# Heavy-Chain and Light-Chain Mutations Against a MarR Family Transcriptional Regulator

The target is a MarR family winged helix-turn-helix transcriptional regulator from Actinomycetes, and the binder is an antibody Fv. Residues are numbered sequentially along each chain.

Target sequence: MTEYRALTLLSQESSKELRIAVLAQRVGLTSTSTTRLVSRLESKGHARRDVCQDDGRGVYAVIDEPGETLLREIREPFEARVQDLLSNPVKHFPHLDADLVASALTEVSALITP

Starting binder, heavy-chain then light-chain: VH: QVQLLESGAELARPGASVKLSCKASGYTFTSSSIQWVRQRPGQGLEWIGAIYPGSGNTRYSQKFKGKATLTADTSSSTASMQLSSLASEDSAVYYCARSDGVIAYWGQGTSVTVSS VL: DIQMTQSPSSLSASLGGKVTITCKANQDIYDLLAWYQHKPGKGPRLLIYYADELESGISSRFSGSGSGRDYSFSISNLEPEDAATYYCLQDFWYPLTFGGGTKLEIK

Backbone model:
């Protein structure tokens, strides 16, 4: 329900945008709460509001370059740590099956790096 | 404490330009937008546009495109509005305001008087 | 553009009374509506945001309600300091637009 999760979802889209209603479903918020969230992101420069010509009522959230930069600055150290753990799972988890640990870490990485 | 200190009153002739400034303090300048609003004598409040220092984005009311130019200087935490080709109808009080998703903090206003 | 129709344009009320001001949008603005008090010589003052949230430091005599297109703002137990012009503002989509304002006089 954080600004980070909203930016991640937007960054994952090929268009770099989502309708507010779609974003709301994916972050688990009401449309009103999501609209407030996007307004805060825009004030910070991480995202902006836009209107799609196909839907005169719809407002989209669009991630901006400062938002992409923020995501990279947070993700890079975390992904490096996960890759270190995956490169030697027996060292870090000596009592578990190495294949099982590698699979679990891959699942955790997918949840965090969307 | 959030403060927005606007530049002083301006007297200008028709056809001139003026640059109004809005110095922000008490918050991270790039984490908020600066909104510009005017009030002509005897009229209501009218939104001019916004600048988003964190992204560099600007938005303008259609009425003020070509009239107003918004800039921001992050090193001095100062937003500026240049009004060009001044006419008597540009005489007004001009406000800057800070928004972090809510427009809550306002400057004191800058009076601009355009006289022939 | 989103049009905000604010009513009434002026009103007069007695100390200790209650007034209600309305704003109607020509489309849904998803509660992104604020109410401001404006006195001559000062910048506007935020009273209510998100249609019904009281700003920090603002008296609970001020309240807001509404959703969709229809919004209301009320002042109870009127005091002399409440004499001002009041504006709604939609912050849903550009251009941001104010209501026409309501001038409140206290008798």

Every structure and every binding outcome here was computed by a structure prediction model; nothing was measured in an assay.

## 1. Light-chain Y30S and D31Q

Flag on light-chain Y30S together with light-chain D31Q: possible affinity loss, by prediction. The starting design remained the running best. In it, light-chain Tyr30 made light contact with target Thr32 and Thr35, while light-chain Asp31 rested against target Thr32. The model did not place the two new side chains reliably, so their contacts cannot be read. One plausible reason for the loss is that serine gave up the broad aromatic ring of tyrosine. The mutations were made together, so their effects cannot be separated.

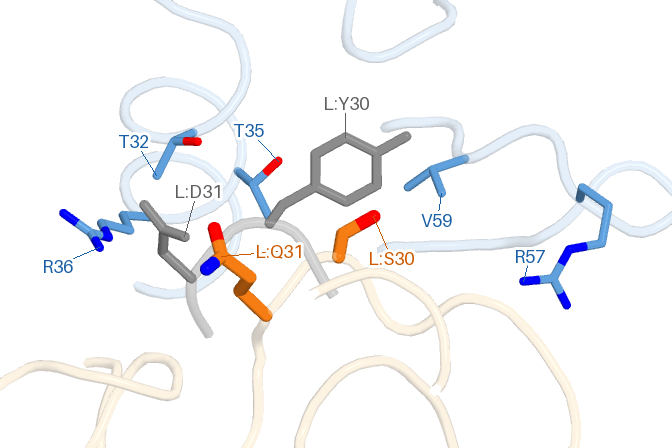
Light-chain Y30S and D31Q near target Thr32, Thr35, Arg36, Arg57 and Val59, with the old side chains in gray, the new ones in orange and the target's residues in blue. Throughout, dashed lines are the polar contacts of just the one model drawn; the text follows the consensus of the predictions, so the two can differ.

## 2. Light-chain D31E and Y50S

With light-chain D31E and Y50S, the predicted affinity of the binder for the target fell, and the running best stayed as it was. Light-chain Asp31 had lain against target Thr32, and light-chain Tyr50 against target Arg36. The variant's interface was too uncertain to show what replaced those contacts. D31E kept the negative charge and lengthened the side chain, whereas Y50S removed a large aromatic group. The loss of that surface beside Arg36 may have contributed, but the pairing leaves the share of each mutation open.

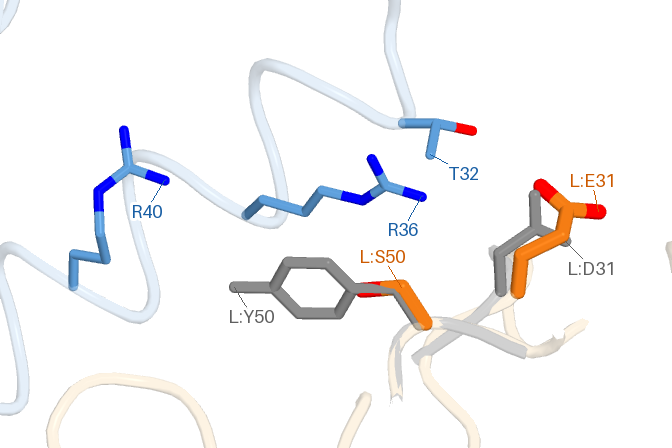
Light-chain D31E and Y50S near target Thr32, Arg36 and Arg40, with the variant laid onto the earlier design's pose.

## 3. Heavy-chain S33Q and light-chain Y94W

Relative to the running best, heavy-chain S33Q with light-chain Y94W was predicted to bind worse, so neither mutation was carried forward. Heavy-chain Ser33 had touched target Ser43 only lightly. Light-chain Tyr94 had formed a hydrogen bond to target Glu42. No dependable contacts were predicted for the replacements. Tryptophan is aromatic like tyrosine but lacks its hydroxyl group, which may have mattered beside the charged Glu42. Glutamine is also larger than serine, and the two effects were not isolated.

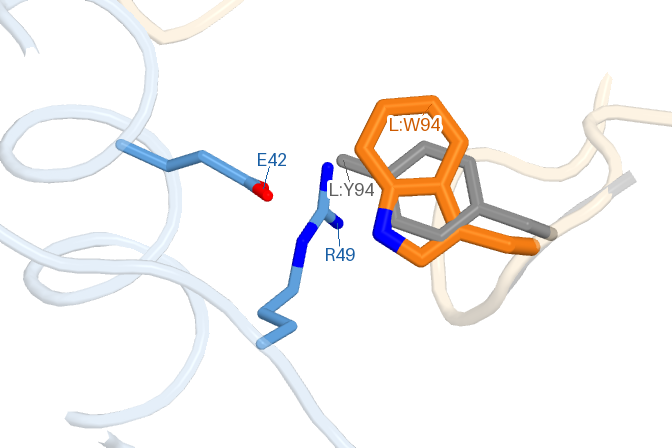
Light-chain Y94W near target Glu42 and Arg49, with the variant laid onto the earlier design's pose.

## 4. Heavy-chain S55I and light-chain W93E

Flag on heavy-chain S55I with light-chain W93E: possible affinity loss, again a prediction, and the running best did not change. Heavy-chain Ser55 had sat against target Gly45. Light-chain Trp93 had covered target Arg49, Asp50 and Val51. The model gave no trustworthy placement for either new residue. W93E exchanged a broad aromatic surface for a smaller, negatively charged side chain, which probably suited this mixed patch less well. Whether S55I also did harm cannot be told from this pair.

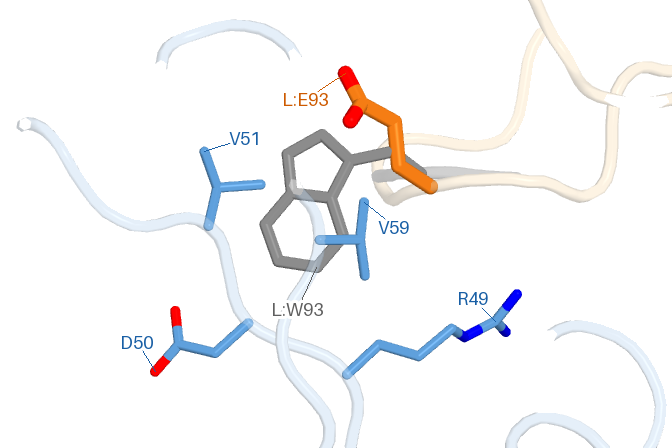
Light-chain W93E near target Arg49, Asp50, Val51 and Val59, with the variant laid onto the earlier design's pose.

## 5. Heavy-chain S32K and light-chain F92Y

With heavy-chain S32K and light-chain F92Y, the predicted affinity of the binder for the target rose, and both mutations entered the running best. The direct contacts at the two positions were unchanged. Heavy-chain residue 32 kept its backbone-to-backbone hydrogen bond with target Ser43. Light-chain residue 92 still lay against target Thr35 and Val59, and its backbone still bonded to Arg49. Elsewhere, heavy-chain Arg59 gained a salt bridge with target Glu42. That pairing of opposite charges may have helped, though the contacts do not show which mutation, if either, brought it about.

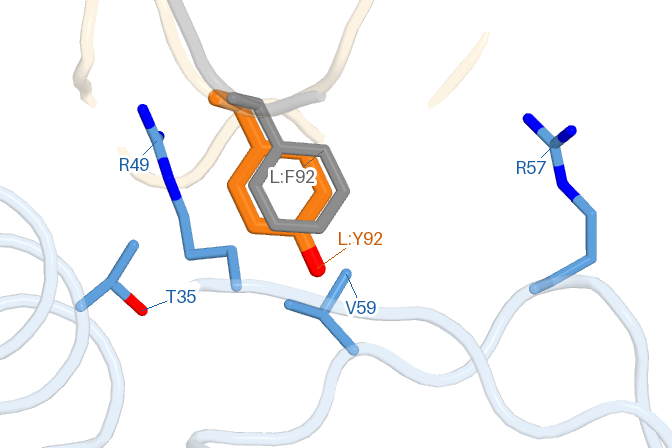
Light-chain F92Y near target Thr35, Arg49, Arg57 and Val59.

## 6. Heavy-chain S31T and light-chain L32E

Relative to the running best, heavy-chain S31T with light-chain L32E was predicted to bind far worse, and both were dropped. Heavy-chain Ser31 had made slight contact with target Ser43 and Lys44, and light-chain Leu32 had rested on target Thr35. The variant's contacts could not be assigned with confidence. S31T was a small change that kept the hydroxyl group. L32E was more drastic, placing a negative charge where a nonpolar side chain had been, and this may explain much of the loss. The round did not test that directly.

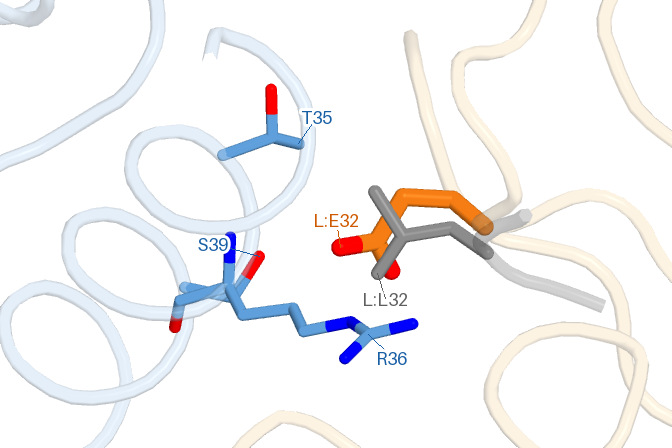
Light-chain L32E near target Thr35, Arg36 and Ser39.

## 7. Heavy-chain S33D and light-chain Y94D

Flag on heavy-chain S33D with light-chain Y94D: possible large affinity loss, as predicted, with no change to the running best. Heavy-chain Ser33 still had only a light contact with target Ser43. Light-chain Tyr94 now had hydrogen bonds to both Glu42 and Arg49 of the target and also lay against Glu42. The new aspartates had no reliably predicted contacts. At light-chain position 94, a negative charge near Glu42 would tend to be repelled, a likely handicap despite the nearby Arg49. The contribution of S33D remains unknown.

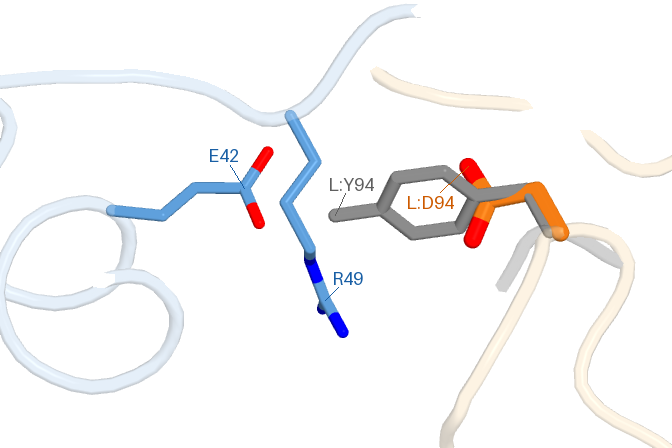
Light-chain Y94D near target Glu42 and Arg49, with the variant laid onto the earlier design's pose.

## 8. Heavy-chain R59K and light-chain Y92W

With heavy-chain R59K and light-chain Y92W, the predicted affinity of the binder for the target fell sharply, and the running best was kept. Heavy-chain Arg59 had formed a salt bridge with target Glu42, and its side chain had bonded to the backbone of Arg49. Light-chain Tyr92 had lain against target Thr35 and Val59, with its own backbone bonded to Arg49. No replacement contacts were clear. Lysine preserves the positive charge, so charge alone does not account for the result. The greater bulk of tryptophan may have fitted poorly, but the pair does not settle it.

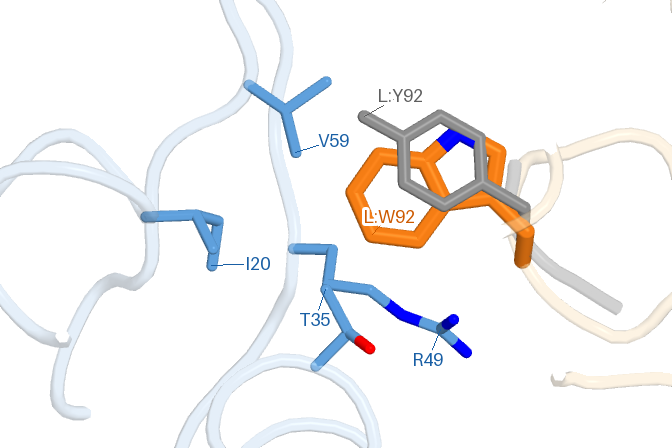
Light-chain Y92W near target Ile20, Thr35, Arg49 and Val59.

## 9. Heavy-chain S31D and K32A

Relative to the running best, heavy-chain S31D with K32A was predicted to bind better, and both were carried forward. Position 31 kept its light contact with target Ser43 and Lys44, now through aspartate. Position 32 kept its backbone-to-backbone hydrogen bond with Ser43, now from alanine. The listed contacts were therefore the same before and after. Together, the mutations added a negative charge and removed a positive one close to target Lys44, a change in electrostatics that may have favored binding. They were not tested apart.

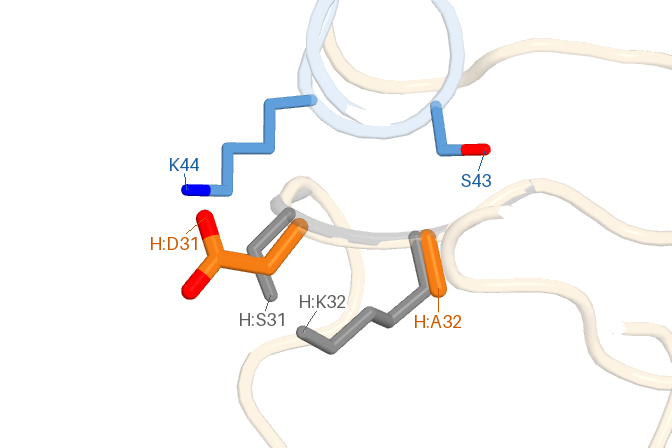
Heavy-chain S31D and K32A near target Ser43 and Lys44.

## 10. Heavy-chain T58S and light-chain Y30D

Flag on heavy-chain T58S with light-chain Y30D: possible large affinity loss, by prediction, so the running best stood. Heavy-chain Thr58 had no steady contact with the target. Light-chain Tyr30 had rested against target Ser31. The variant offered no secure view of either new side chain. Y30D replaced an aromatic ring with a small, charged group beside uncharged target residues, which may have been unfavorable. Even so, the modest contacts lost do not fully explain so large a predicted drop.

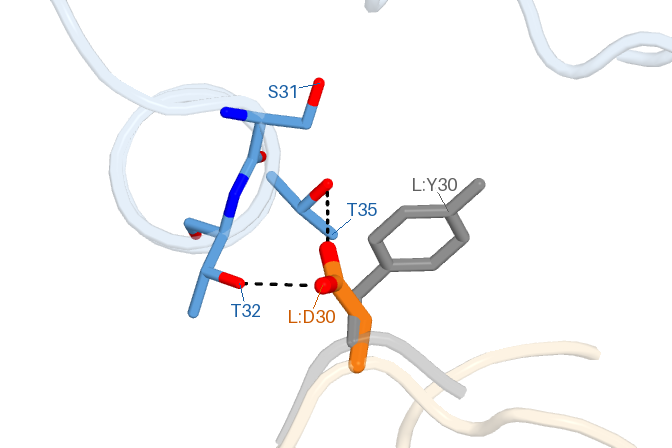
Light-chain Y30D near target Ser31, Thr32 and Thr35.

## 11. Heavy-chain S99D and light-chain Y94K

With heavy-chain S99D and light-chain Y94K, the predicted affinity of the binder for the target fell, and neither was retained. Heavy-chain Asp99 formed a hydrogen bond to target Ser43, where Ser99 had made only light contact. Light-chain Lys94, however, had no steady contact, while Tyr94 had bonded to target Glu42 and Arg49. The heavy-chain also shifted: Ser33 gained hydrogen bonds with Ser43, while Ala32 lost its own. Heavy-chain Tyr52 moved from Glu42 to Gly45, and Ser55 lost its contact with Gly45. Losing tyrosine's two bonds may have outweighed the gains.

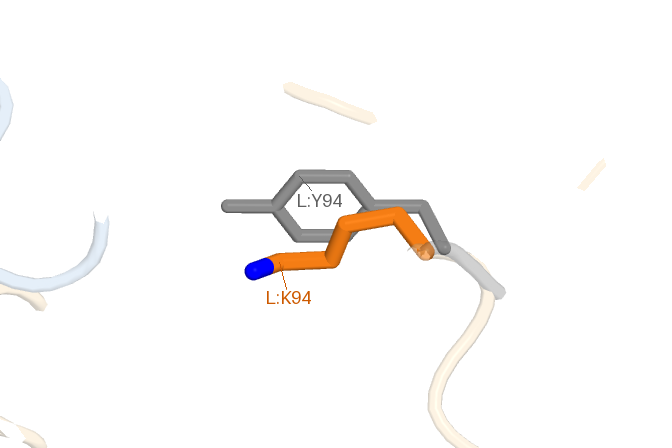
Light-chain Y94K, with the old binder laid onto the new pose and no target residue close enough to be drawn.

## 12. Heavy-chain N57F and D100F

Relative to the running best, heavy-chain N57F with D100F was predicted to bind worse, and the running best went on unchanged. Asn57 had formed a hydrogen bond to target Asp64; Phe57 instead lay against Arg48. Asp100 had lightly touched target Arg40 and Ser43; Phe100 made broader contact with Arg40 and Lys44. On the light-chain, Tyr30 and Asp31 lost their contacts with target Ser31 and Thr32. The new aromatic contacts may not have repaid the lost polar bond at Asp64 or the lost negative charge near Arg40.

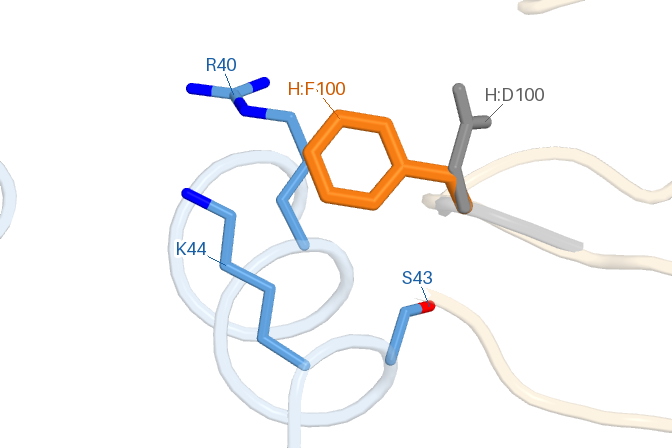
Heavy-chain D100F near target Arg40, Ser43 and Lys44.

## 13. Heavy-chain G54N and light-chain L32M

Flag on heavy-chain G54N with light-chain L32M: possible affinity gain, as predicted, and both mutations joined the running best. Heavy-chain Gly54 had only brushed target Lys44, Gly45 and Pro66. Asn54 formed a side-chain hydrogen bond to the backbone of Lys44 and settled against Pro66. Light-chain Leu32 had lain on target Thr35; Met32 kept that contact and also reached Arg36. Both changes added contacts, a reasonable explanation for the gain, but their separate contributions are unknown.

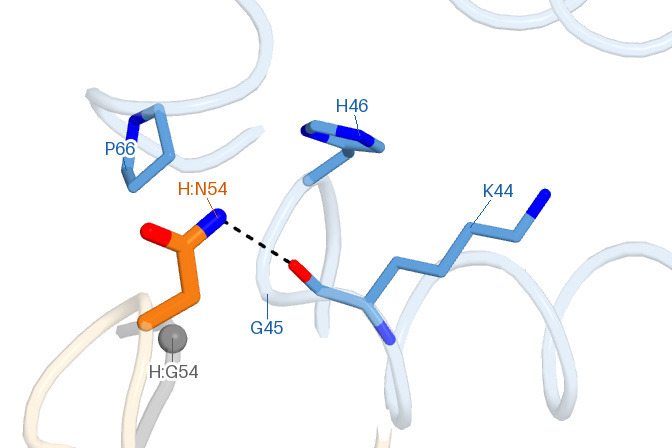
Heavy-chain G54N near target Lys44, Gly45, His46 and Pro66.

## 14. Heavy-chain R59D and light-chain Y30N

With heavy-chain R59D and light-chain Y30N, the predicted affinity of the binder for the target fell sharply, and both were discarded. Heavy-chain Arg59 had paired with target Glu42 in a salt bridge and bonded to the backbone of Arg49. Light-chain Tyr30 had touched target Thr32 only lightly. Contacts in the variant were not resolved with confidence. R59D reversed the charge facing Glu42, so repulsion probably replaced attraction there. Y30N also removed an aromatic ring, and its share of the loss was not isolated.

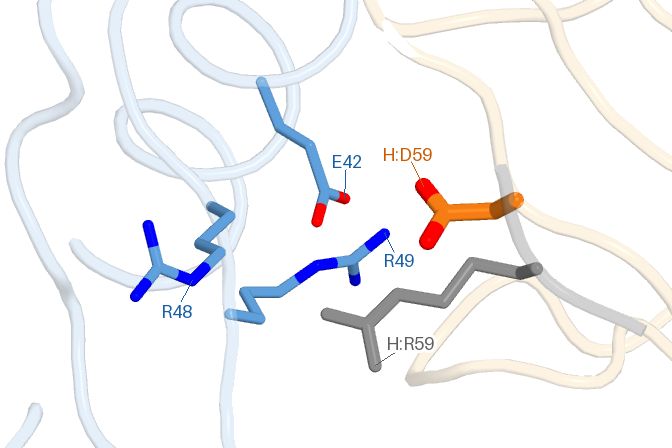
Heavy-chain R59D near target Glu42, Arg48 and Arg49.

## 15. Light-chain D31Y and Y92L

Relative to the running best, light-chain D31Y with Y92L was predicted to bind far worse, so the running best was retained. Asp31 had rested against target Thr32. Tyr92 had covered target Thr35 and Val59, while its backbone bonded to Arg49. The new residues could not be placed dependably. Leucine is nonpolar but lacks an aromatic ring, which may have left this patch less well covered. D31Y changed both size and charge, so it may have contributed too.

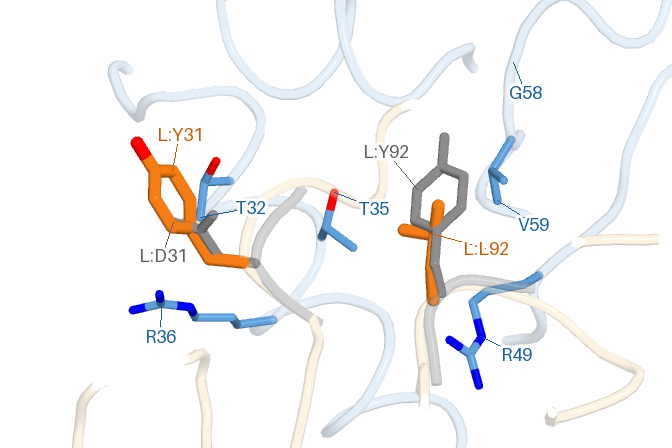
Light-chain D31Y and Y92L near target Thr32, Thr35, Arg36, Arg49, Gly58 and Val59, with the variant laid onto the earlier design's pose.

## 16. Heavy-chain S33V and N54D

Flag on heavy-chain S33V with N54D: possible large affinity loss, again by prediction, and the running best did not move. Ser33 had lightly touched target Ser43. Asn54 had bonded to the backbone of Lys44 and rested against Pro66. The variant's own contacts were unclear. Aspartate might have been expected to suit the positive Lys44, so simple charge matching does not explain this result. Nor do the contacts show how much came from replacing polar Ser33 with nonpolar valine.

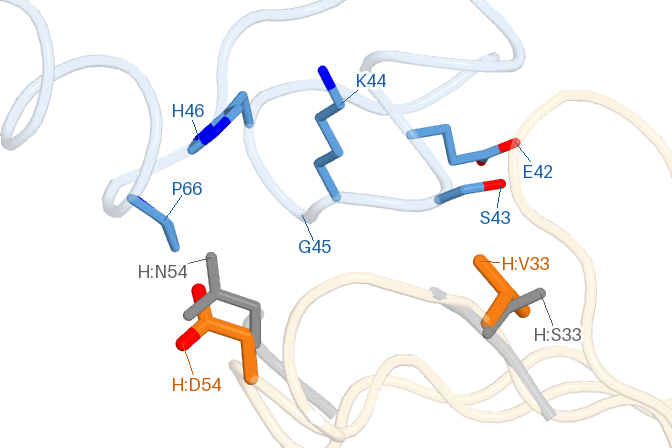
Heavy-chain S33V and N54D near target Glu42, Ser43, Lys44, Gly45, His46 and Pro66, with the variant laid onto the earlier design's pose.

## 17. Heavy-chain D100N and light-chain Y94S

With heavy-chain D100N and light-chain Y94S, the predicted affinity of the binder for the target fell sharply, and neither was kept. Heavy-chain Asn100 made the same light contact with target Arg40 and Ser43 as Asp100 had, though without the negative charge. Light-chain Ser94 had no steady contact, whereas Tyr94 had bonded to target Glu42 and Arg49 and lain against Glu42. Serine retains a hydroxyl group but is much smaller, so it probably could not replace tyrosine's reach. The effect of D100N remains uncertain.

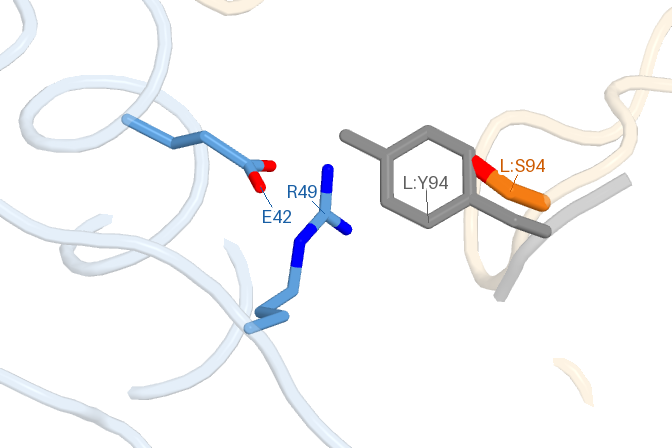
Light-chain Y94S near target Glu42 and Arg49.

## The Final Design

The overall best was the design from round 13. It carried heavy-chain S31D, S32A and G54N, and light-chain L32M and F92Y, relative to the start. It was predicted to bind far better than the starting design, with moderate confidence in its modelled interface.

Final binder, heavy-chain then light-chain: VH: QVQLLESGAELARPGASVKLSCKASGYTFTDASIQWVRQRPGQGLEWIGAIYPNSGNTRYSQKFKGKATLTADTSSSTASMQLSSLASEDSAVYYCARSDGVIAYWGQGTSVTVSS VL: DIQMTQSPSSLSASLGGKVTITCKANQDIYDMLAWYQHKPGKGPRLLIYYADELESGISSRFSGSGSGRDYSFSISNLEPEDAATYYCLQDYWYPLTFGGGTKLEIK

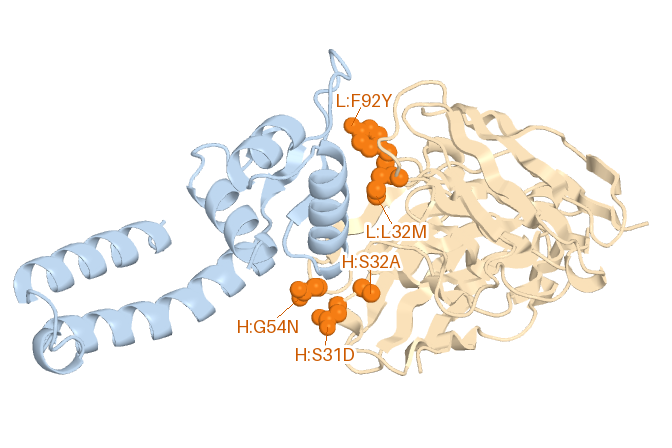
The whole final complex, with the target in pale blue, the binder in pale orange and the side chains that differ from the start as orange spheres.

## What This Target Wants from a Binder

Every round paired two mutations, so these lessons are what the predictions favor, not isolated effects. On the light-chain, they favor tyrosine at position 94, beside target Glu42 and Arg49: tryptophan, aspartate, lysine and serine all appeared in weaker predicted designs. Position 92 favors a phenylalanine- or tyrosine-sized aromatic against Thr35 and Val59, with tyrosine in the best design. Position 32 favors a nonpolar side chain, preferably methionine, and glutamate is best avoided. The predictions also support keeping Tyr30, Asp31, Tyr50 and Trp93.

On the heavy-chain, Arg59 appears central, through its salt bridge with Glu42 and its bond to the backbone of Arg49; neither lysine nor aspartate was a successful substitute in the predictions. Asparagine at position 54 suits Lys44 and Pro66, while aspartate there is a doubtful choice. Aspartate at position 31, with alanine at position 32, is favored near Lys44. Small, polar Ser33 is safer than the glutamine, aspartate or valine tried there, and Asn57 and Asp100 are better kept than replaced with phenylalanine. Overall, the predictions favor well-sized aromatics on the light-chain and matched charge and polar bonding on the heavy-chain, and they caution against extra bulk or negative charge placed without regard to its neighbors.